The target is a bacterial single-stranded DNA-binding protein. The binding site spans several of its β-strands and the neighboring loops.

Target sequence: MINNVVIIGRIANDPELKETTTGKMVTNVTLAVSRSFKNIKGEYETDFVTCTLWSGIAKSTVEHCEKGHLVGVKGRLQTRNYEDKEGKRIYVTEVIAERVTFLNASRNEISYQNELDNEIDDHLTVADK

The starting design is a helical minibinder of 77 residues: DPEIEQMAYQFVYLFMMDNPPERARRIFEEGTASAEDYFRFLRRYFPDASDDELRRAARLLRKYPAYMYRQIVELLQ

The two are predicted to dock like this:
């Protein structure tokens, strides 16, 4: 029973918090993930991976993250399917986030190491909070 | 540069998967690797990267090794 996905990428769209009909908070975040190898044209291609964030993770991510931020996501793959208007079965594979970590090291490291005063909980975006 | 930061974090993760935890801790947390060491390591993981890309990633890793390592450790818990 092993289902683990680890993704590091930059946020491709500003997160927006939404509420489902049952009152649960949700946001979808697309991560731009550069491939580690070049294509035939000598260019790095980017995979755009959409992650679904629920409840506290969704709220924290919307509050602390924006487009362009580098983040890490630990989560699981989940599948669902439905029929479209024409009766065709559509299958979806999703990443469900279980943890999100803010990874902008160059800026965070400078601010974090040089300031003892700022008590803003910069770890509130981690899943375990 | 976001692409260089992504490469550096990818390297930390990959290095941790390929090496005993003690070696990863010595390299990153204790800061025992030079920028030249990082350049050599990065070349193995990113053979298609330009020398400039690898040098920029190596400088970033030399500057913040313990921070970047701890962030990946926290992500993987």
């Amino acid at each position: 029973m092993i289902n683990n996905v680890v993704i590091i990428g930059r946020i491709a769209n500003d997160p927006e918090l939404k509420e489902t009909t049952t009152g649960k908070m949700v946001t979808n975040v697309t991560l731009a993930v550069s491939r580690s190898f070049k294509n035939i044209k000598g260019e790095y291609e980017t995979d755009f991976v959409t992650c679904t964030l629920w409840s506290g993770i969704a709220k924290s991510t919307v509050e602390h993250c924006e487009k362009g931020h580098l983040v890490g996501v630990k989560g699981r793959l989940q599948t669902r399917n439905y029929e479209d208007k024409e009766g065709k079965r559509i299958y979806v594979t999703e990443v469900i986030a279980e943890r999100v970590t803010f990874l902008n090291a160059s800026r965070n490291e400078i601010s974090y190491q040089n300031e003892l005063d700022n008590e803003i909980d910069d770890h509130l975006t981690v899943a375990d909070k | 540069d976001p692409e260089i930061e992504q490469m550096a974090y990818q390297f930390v993760y990959l290095f941790m998967m390929d090496n005993p935890p003690e070696r990863a801790r010595r390299i990153f947390e204790e800061g025992t690797a030079s920028a030249e060491d990082y350049f050599r390591f990065l070349r193995r993981y990113f053979p298609d990267a330009s020398d400039d890309e690898l040098r920029r990633a190596a400088r970033l890793l030399r500057k913040y090794p313990a921070y970047m390592y701890r962030q990946i450790v926290e992500l993987l818990q």

All structures and changes in binding described here come from computation, with no measurement behind them. Each mutant is made from the best design so far, the incumbent, and compared with it. Substitutions are always in the binder.

Gln71, in helix 5, hydrogen-bonds to the backbone of target Phe102 and rests against Leu103. What does Gln71Thr do?

Result: Predicted binding is weaker, and the starting design stays. The mutant cannot be placed reliably on the target. Threonine is also polar, but is probably too short to reach the same backbone.

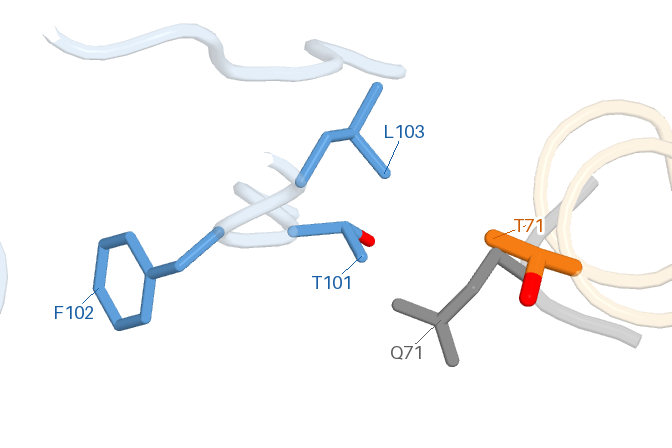
Gln71Thr, with the old side chain in gray, the new one in orange, and target Thr101, Phe102 and Leu103 in blue. Each close-up shows one of several predicted models, with close polar atoms joined by dashes; the text goes by what most predictions agree on, which may be fewer bonds.

Tyr9, in helix 1, lies against target Ile8, Leu70 and Leu103. How does Tyr9Arg fare?

Result: The mutant is predicted to bind worse and is dropped. No dependable binding arrangement emerges. These three hydrophobic residues likely suit a broad aromatic ring better than a flexible, charged chain.

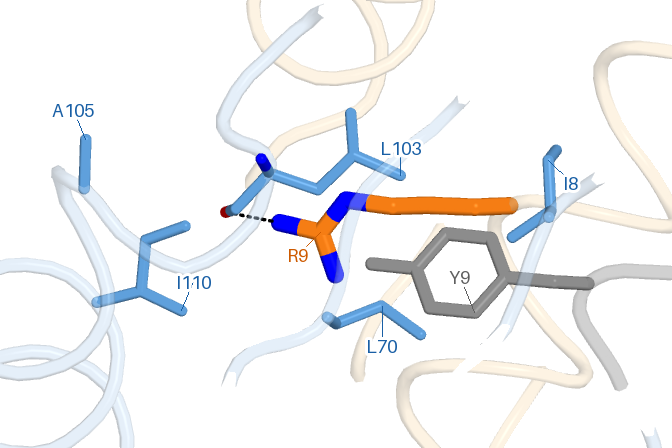
Tyr9Arg beside target Ile8, Leu70 and Leu103.

Glu3, in helix 1, hydrogen-bonds to target Ser34. What happens when Glu3Lys reverses its charge?

Result: Predicted binding is essentially unchanged, so the incumbent stays. Lysine finds no lasting partner, which suggests that the hydrogen bond contributes little in this design.

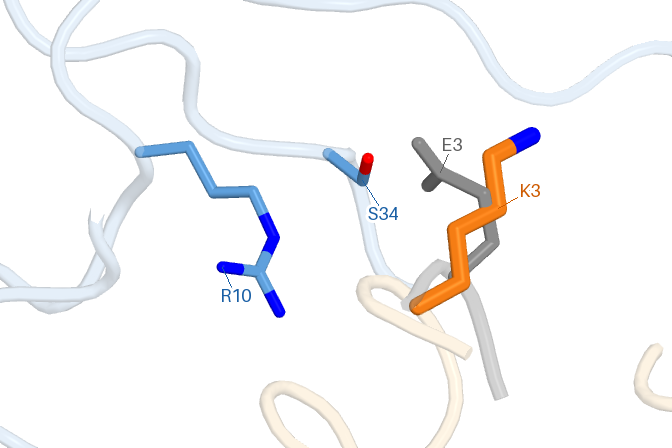
Glu3Lys near target Arg10 and Ser34.

Asp48, in a binder loop, touches target Lys38 and shares hydrogen bonds with it that involve both residues' backbones. What follows from Asp48Thr?

Result: Predicted binding is much stronger, and this mutant becomes the incumbent. Thr48 still touches target Lys38 and bonds to its backbone, and now also meets Phe37. Threonine's methyl group plausibly suits that aromatic ring better than a carboxylate does. Changes elsewhere may contribute: binder Glu5 gains contact with target Leu70 and bonds to the Ala105 and Ser106 backbones, although binder Glu3 and Ala49 lose hydrogen bonds.

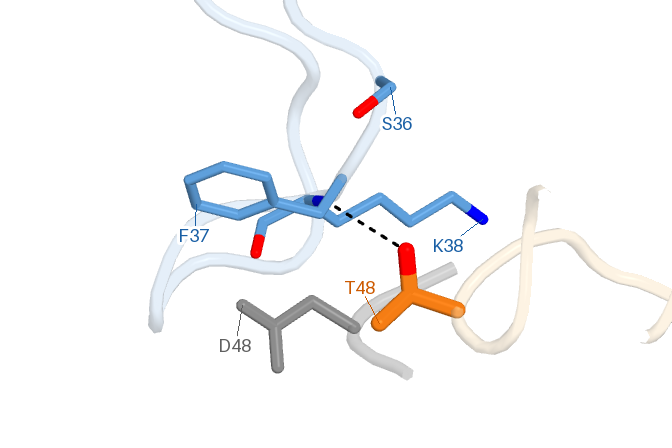
Asp48Thr with target Ser36, Phe37 and Lys38.

Binder Gln71 now hydrogen-bonds to target Asn104, besides contacting Phe102 and Leu103. How does the complex respond to Gln71Tyr?

Result: The substitution is predicted to destabilize the complex greatly and is discarded. The binder's placement becomes uncertain. Taken with the threonine mutant, this suggests that the position needs glutamine's particular reach and amide group.

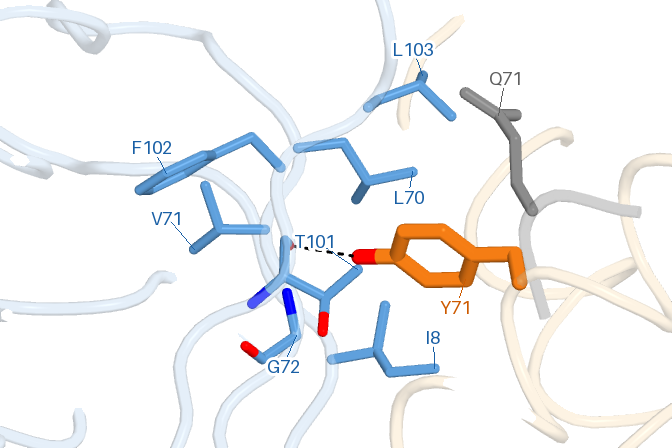
Gln71Tyr among target Leu70, Gly72, Phe102 and Leu103.

Ala8, in helix 1, has no persistent contact with the target. Does adding a hydroxyl through Ala8Ser matter?

Result: The mutant is predicted to bind about as well, and alanine is retained. Ser8 likewise has no regular partner, which probably explains the indifference. Elsewhere, binder Gln10 meets target Ile8, and binder Gln77 loses its backbone hydrogen bond to target Arg99.

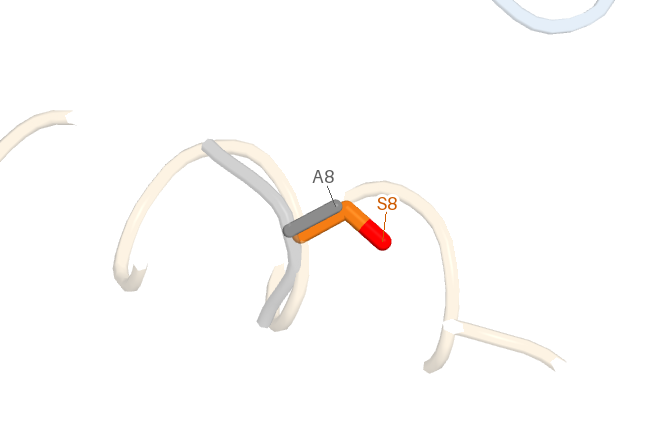
Ala8Ser, with no target residue close enough to be drawn.

In the present incumbent, binder Glu3 leans on target Tyr44. What does Glu3Lys do in this setting?

Result: This time predicted binding is weaker, and glutamate stays. Lys3 still touches Tyr44, binder Lys63 reaches target Glu109, and binder Gln77 loses its bond to target Arg99. These contacts offer no clear explanation, but the outcome shows that a substitution's effect can depend on the rest of the design.

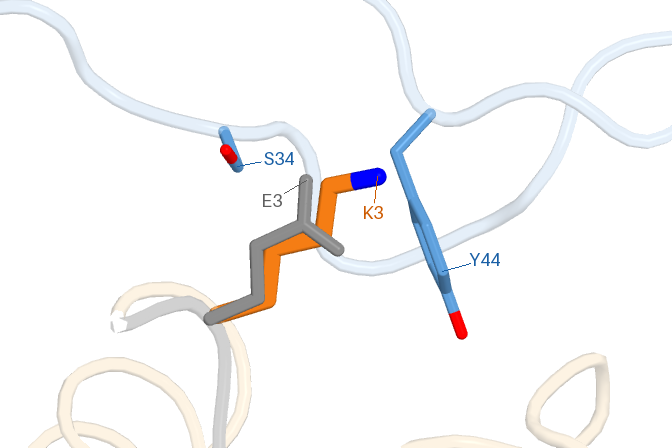
Glu3Lys near target Ser34 and Tyr44, with the old binder laid onto the new pose.

Glu36, in helix 3, makes no sustained target contact. What is the effect of Glu36His?

Result: The mutant is predicted to bind far worse and is set aside. His36 touches target Leu124, outside the main site, and the binder shifts. Binder Glu5 trades its contacts with target Leu70, Ala105 and Ser106 for a salt bridge to Arg107. The rearrangement apparently costs more than the new contacts return.

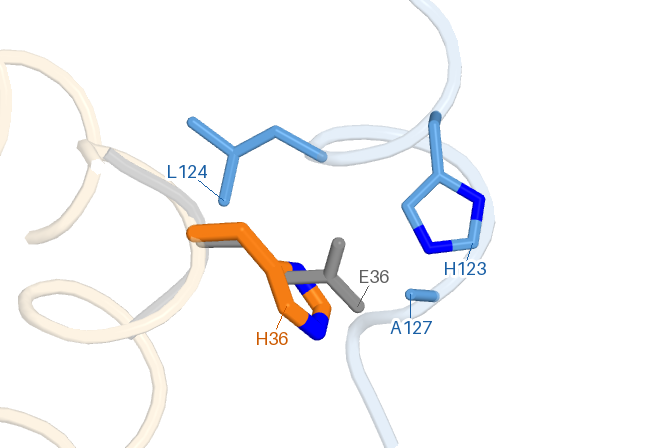
Glu36His near target His123, Leu124 and Ala127, with the old binder laid onto the new pose.

Leu75, in helix 5, sits against the target's strand residues Gly72, Val73, Lys74 and Thr101. What comes of Leu75Ser?

Result: Predicted binding is far weaker, so leucine remains. The mutant has no well-defined position on the target. Small, polar serine presumably cannot cover the strand surface that leucine shields from water.

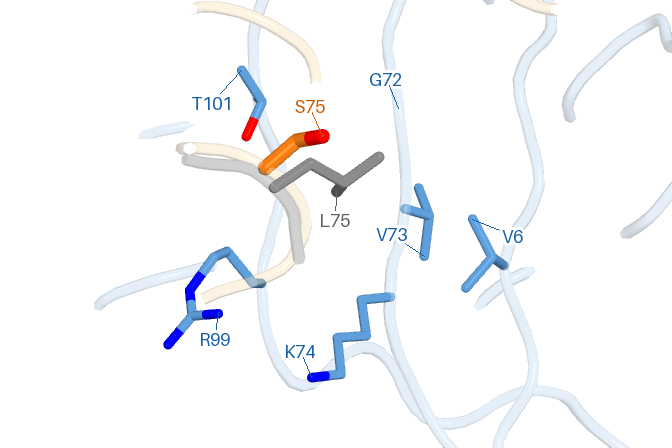
Leu75Ser laid onto the earlier design's pose, near target Gly72, Val73, Lys74 and Thr101.

Gln6, in helix 1, hydrogen-bonds to the backbone of target Ser34 and touches Leu70. How does Gln6Met compare?

Result: The substitution is predicted to stabilize the complex and is carried forward. Met6 gives up the hydrogen bond but fits against target Gly9, Ser34 and Leu70, while binder Gln10 meets target Ile8. A flexible, nonpolar chain seems to fill this spot well enough to repay the lost bond.

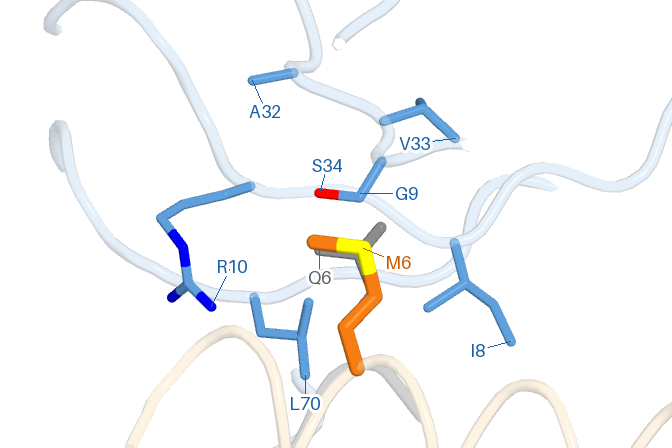
Gln6Met among target Gly9, Arg10, Ser34 and Leu70.

Binder Glu3 is once more hydrogen-bonded to target Ser34. What if Glu3Phe puts an aromatic ring there?

Result: Much weaker binding is predicted, and the incumbent stands. Phe3 contacts target Ser34 and Tyr44, but the binder moves, and its Glu5 and Tyr9 lose hydrogen bonds to the target backbone from Asn104 to Ser106. Accommodating the ring may pull helix 1 away from that loop.

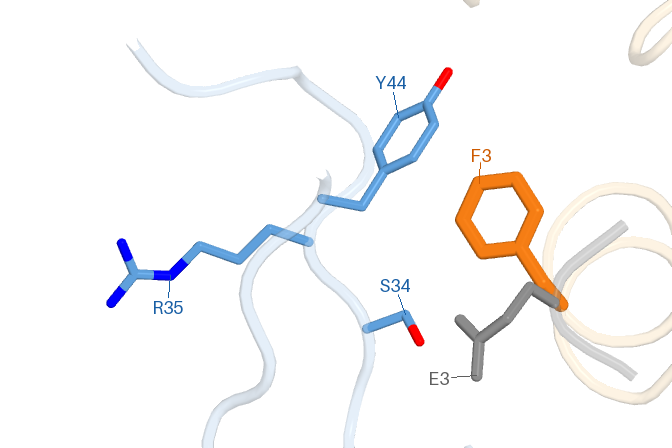
Glu3Phe beside target Ser34, Arg35 and Tyr44.

Tyr67, in helix 5, hydrogen-bonds to target Asn104 and lies against it, Ala105 and Tyr112. Where does Tyr67Asn lead?

Result: The mutant is predicted to bind better and takes over as incumbent. Asn67 hydrogen-bonds to the backbones of target Ala105 and Arg107. Binder Leu60, Tyr64 and Gln71 gain contacts along the same loop, while Glu5 and Tyr9 lose some. The compact amide may let this loop settle closer to helix 5.

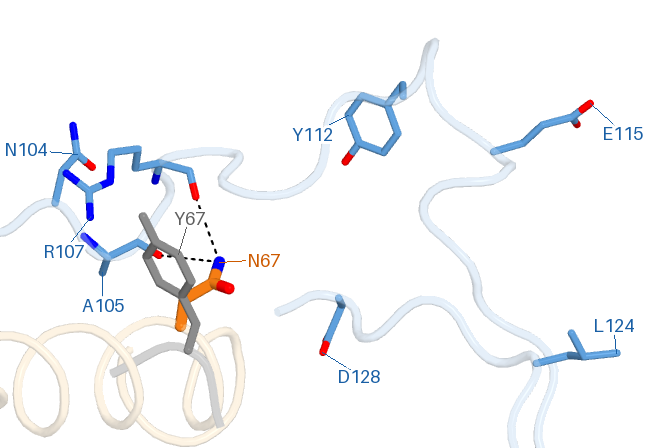
Tyr67Asn with target Asn104, Ala105, Arg107 and Tyr112.

Binder Leu75 still covers target Gly72, Val73, Lys74 and Thr101. What does a negative charge, introduced by Leu75Glu, do here?

Result: It is predicted to destabilize the complex severely and is not kept. No trustworthy bound structure is found. Although target Lys74 is nearby, burying a carboxylate probably costs more than any attraction to it provides.

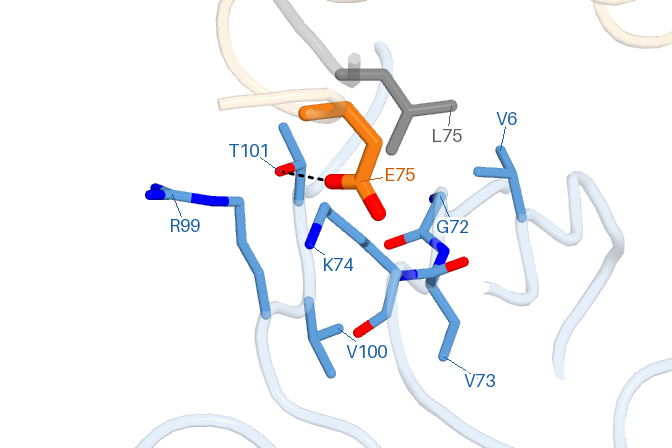
Leu75Glu facing target Gly72, Lys74, Arg99 and Thr101.

Leu75Phe places a larger hydrophobic group over those same target residues. Which way does predicted binding move?

Result: Predicted binding is weaker, and leucine stays. Phe75 keeps leucine's partners, adds target Val6 and bonds through its backbone to Arg99. However, the binder shifts, its Met6 leaving target Arg10 and Ser34 and its Gln71 leaving target Leu103. The extra bulk seems to improve local contact at the expense of the overall fit.

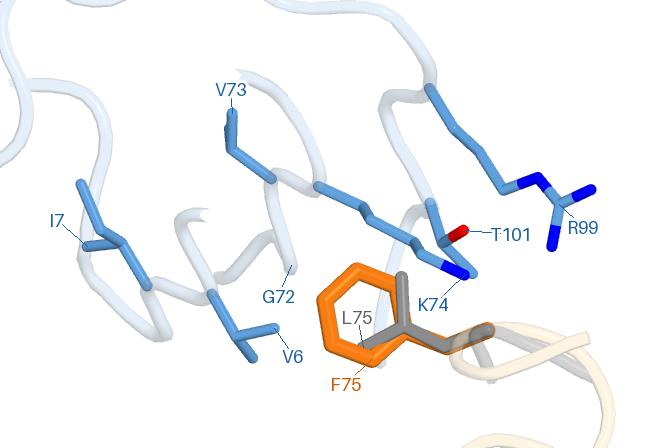
Leu75Phe near target Val6, Gly72, Lys74 and Arg99, with the old binder laid onto the new pose.

Gln10, in helix 1, now hydrogen-bonds to the backbone of target Ser34. How does Gln10Ile turn out?

Result: The mutant is predicted to bind worse and is dropped. Ile10 touches target Ile8, but its side chain cannot make the hydrogen bond. Binder Met6 and Leu60 also lose contact with target Arg10 and Ala105, respectively. Here, unlike at position 6, nonpolar contact apparently fails to repay a lost bond.

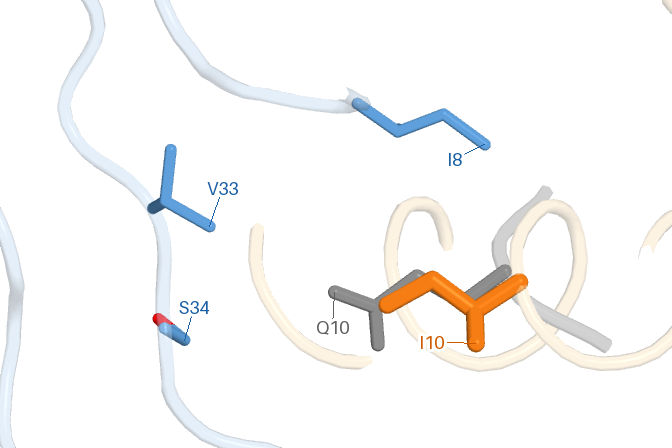
Gln10Ile beside target Ile8, Val33 and Ser34.

Binder Met6 nestles among target Gly9, Arg10, Ser34 and Leu70. What does Met6Arg bring?

Result: Predicted binding is much weaker, so methionine is retained. Arg6 touches only Ser34, and binder Asn67 and Gln71 lose their hold on target Arg107. A positive charge is likely unwelcome between the target's hydrophobic Leu70 and positive Arg10.

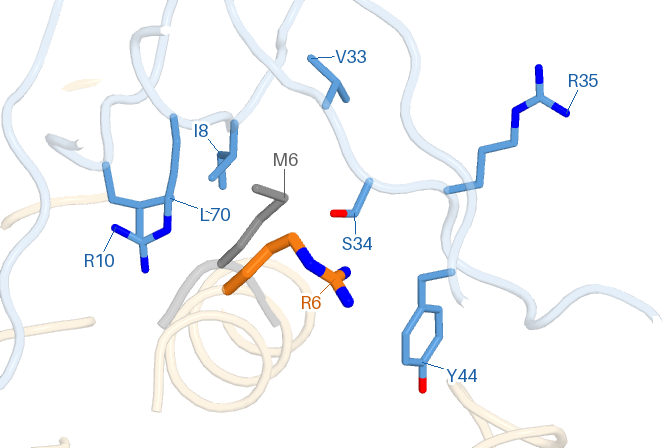
Met6Arg among target Arg10, Ser34 and Leu70.

Binder Tyr9 covers target Ile8, Leu70 and Leu103, and now also hydrogen-bonds to the Asn104 and Ala105 backbones. What happens with Tyr9Ala?

Result: The substitution is predicted to destabilize the complex and is not adopted. Ala9 only grazes the hydrophobic patch and makes neither bond, although binder Tyr13 reaches target Ile8. Together with the arginine mutant, this suggests that the patch needs a large, uncharged cover.

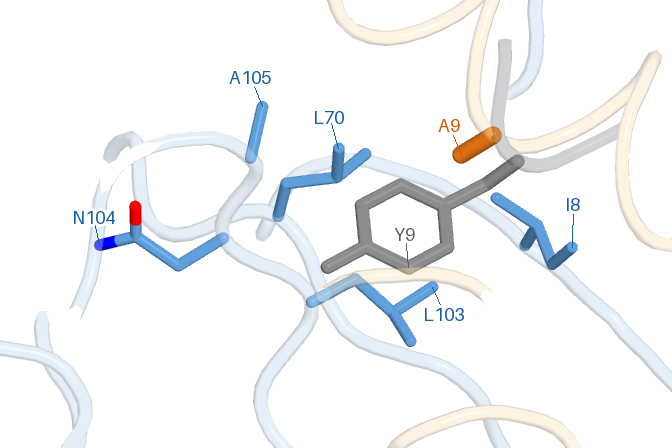
Tyr9Ala with target Ile8, Leu70, Leu103, Asn104 and Ala105.

The best design overall carries Gln6Met, Asp48Thr and Tyr67Asn, and is predicted to bind far better than the starting design.

Final sequence: DPEIEMMAYQFVYLFMMDNPPERARRIFEEGTASAEDYFRFLRRYFPTASDDELRRAARLLRKYPANMYRQIVELLQ

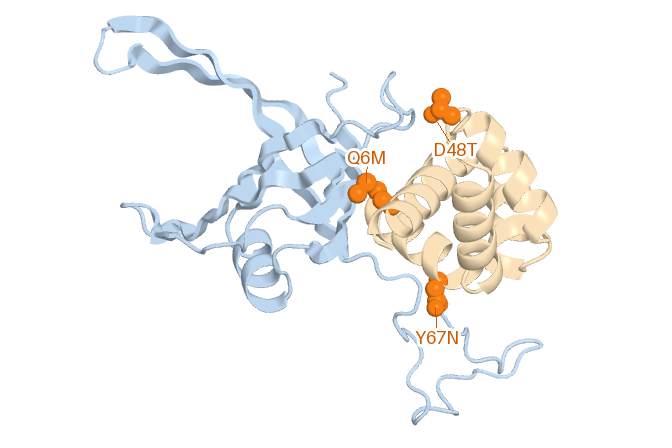
The whole final complex, with the target in pale blue, the binder in pale orange, and the side chains changed by Gln6Met, Asp48Thr and Tyr67Asn as orange spheres.

The predictions favor a binder whose helices 1 and 5 cover the target's strands with well-sized, largely nonpolar side chains: methionine at position 6, tyrosine at 9 and leucine at 75. Around these, they favor neutral polar groups that reach exposed target backbone: glutamine at 10 and 71, asparagine at 67, and threonine at 48, which also meets target Phe37. They argue against arginine at 6 or 9, a small residue at 9, a shorter or bulkier one at 71, and a small, charged or oversized one at 75. Glutamate is best left at positions 3 and 36, where the rings tried gain local contacts but shift the binder and sharply weaken predicted binding.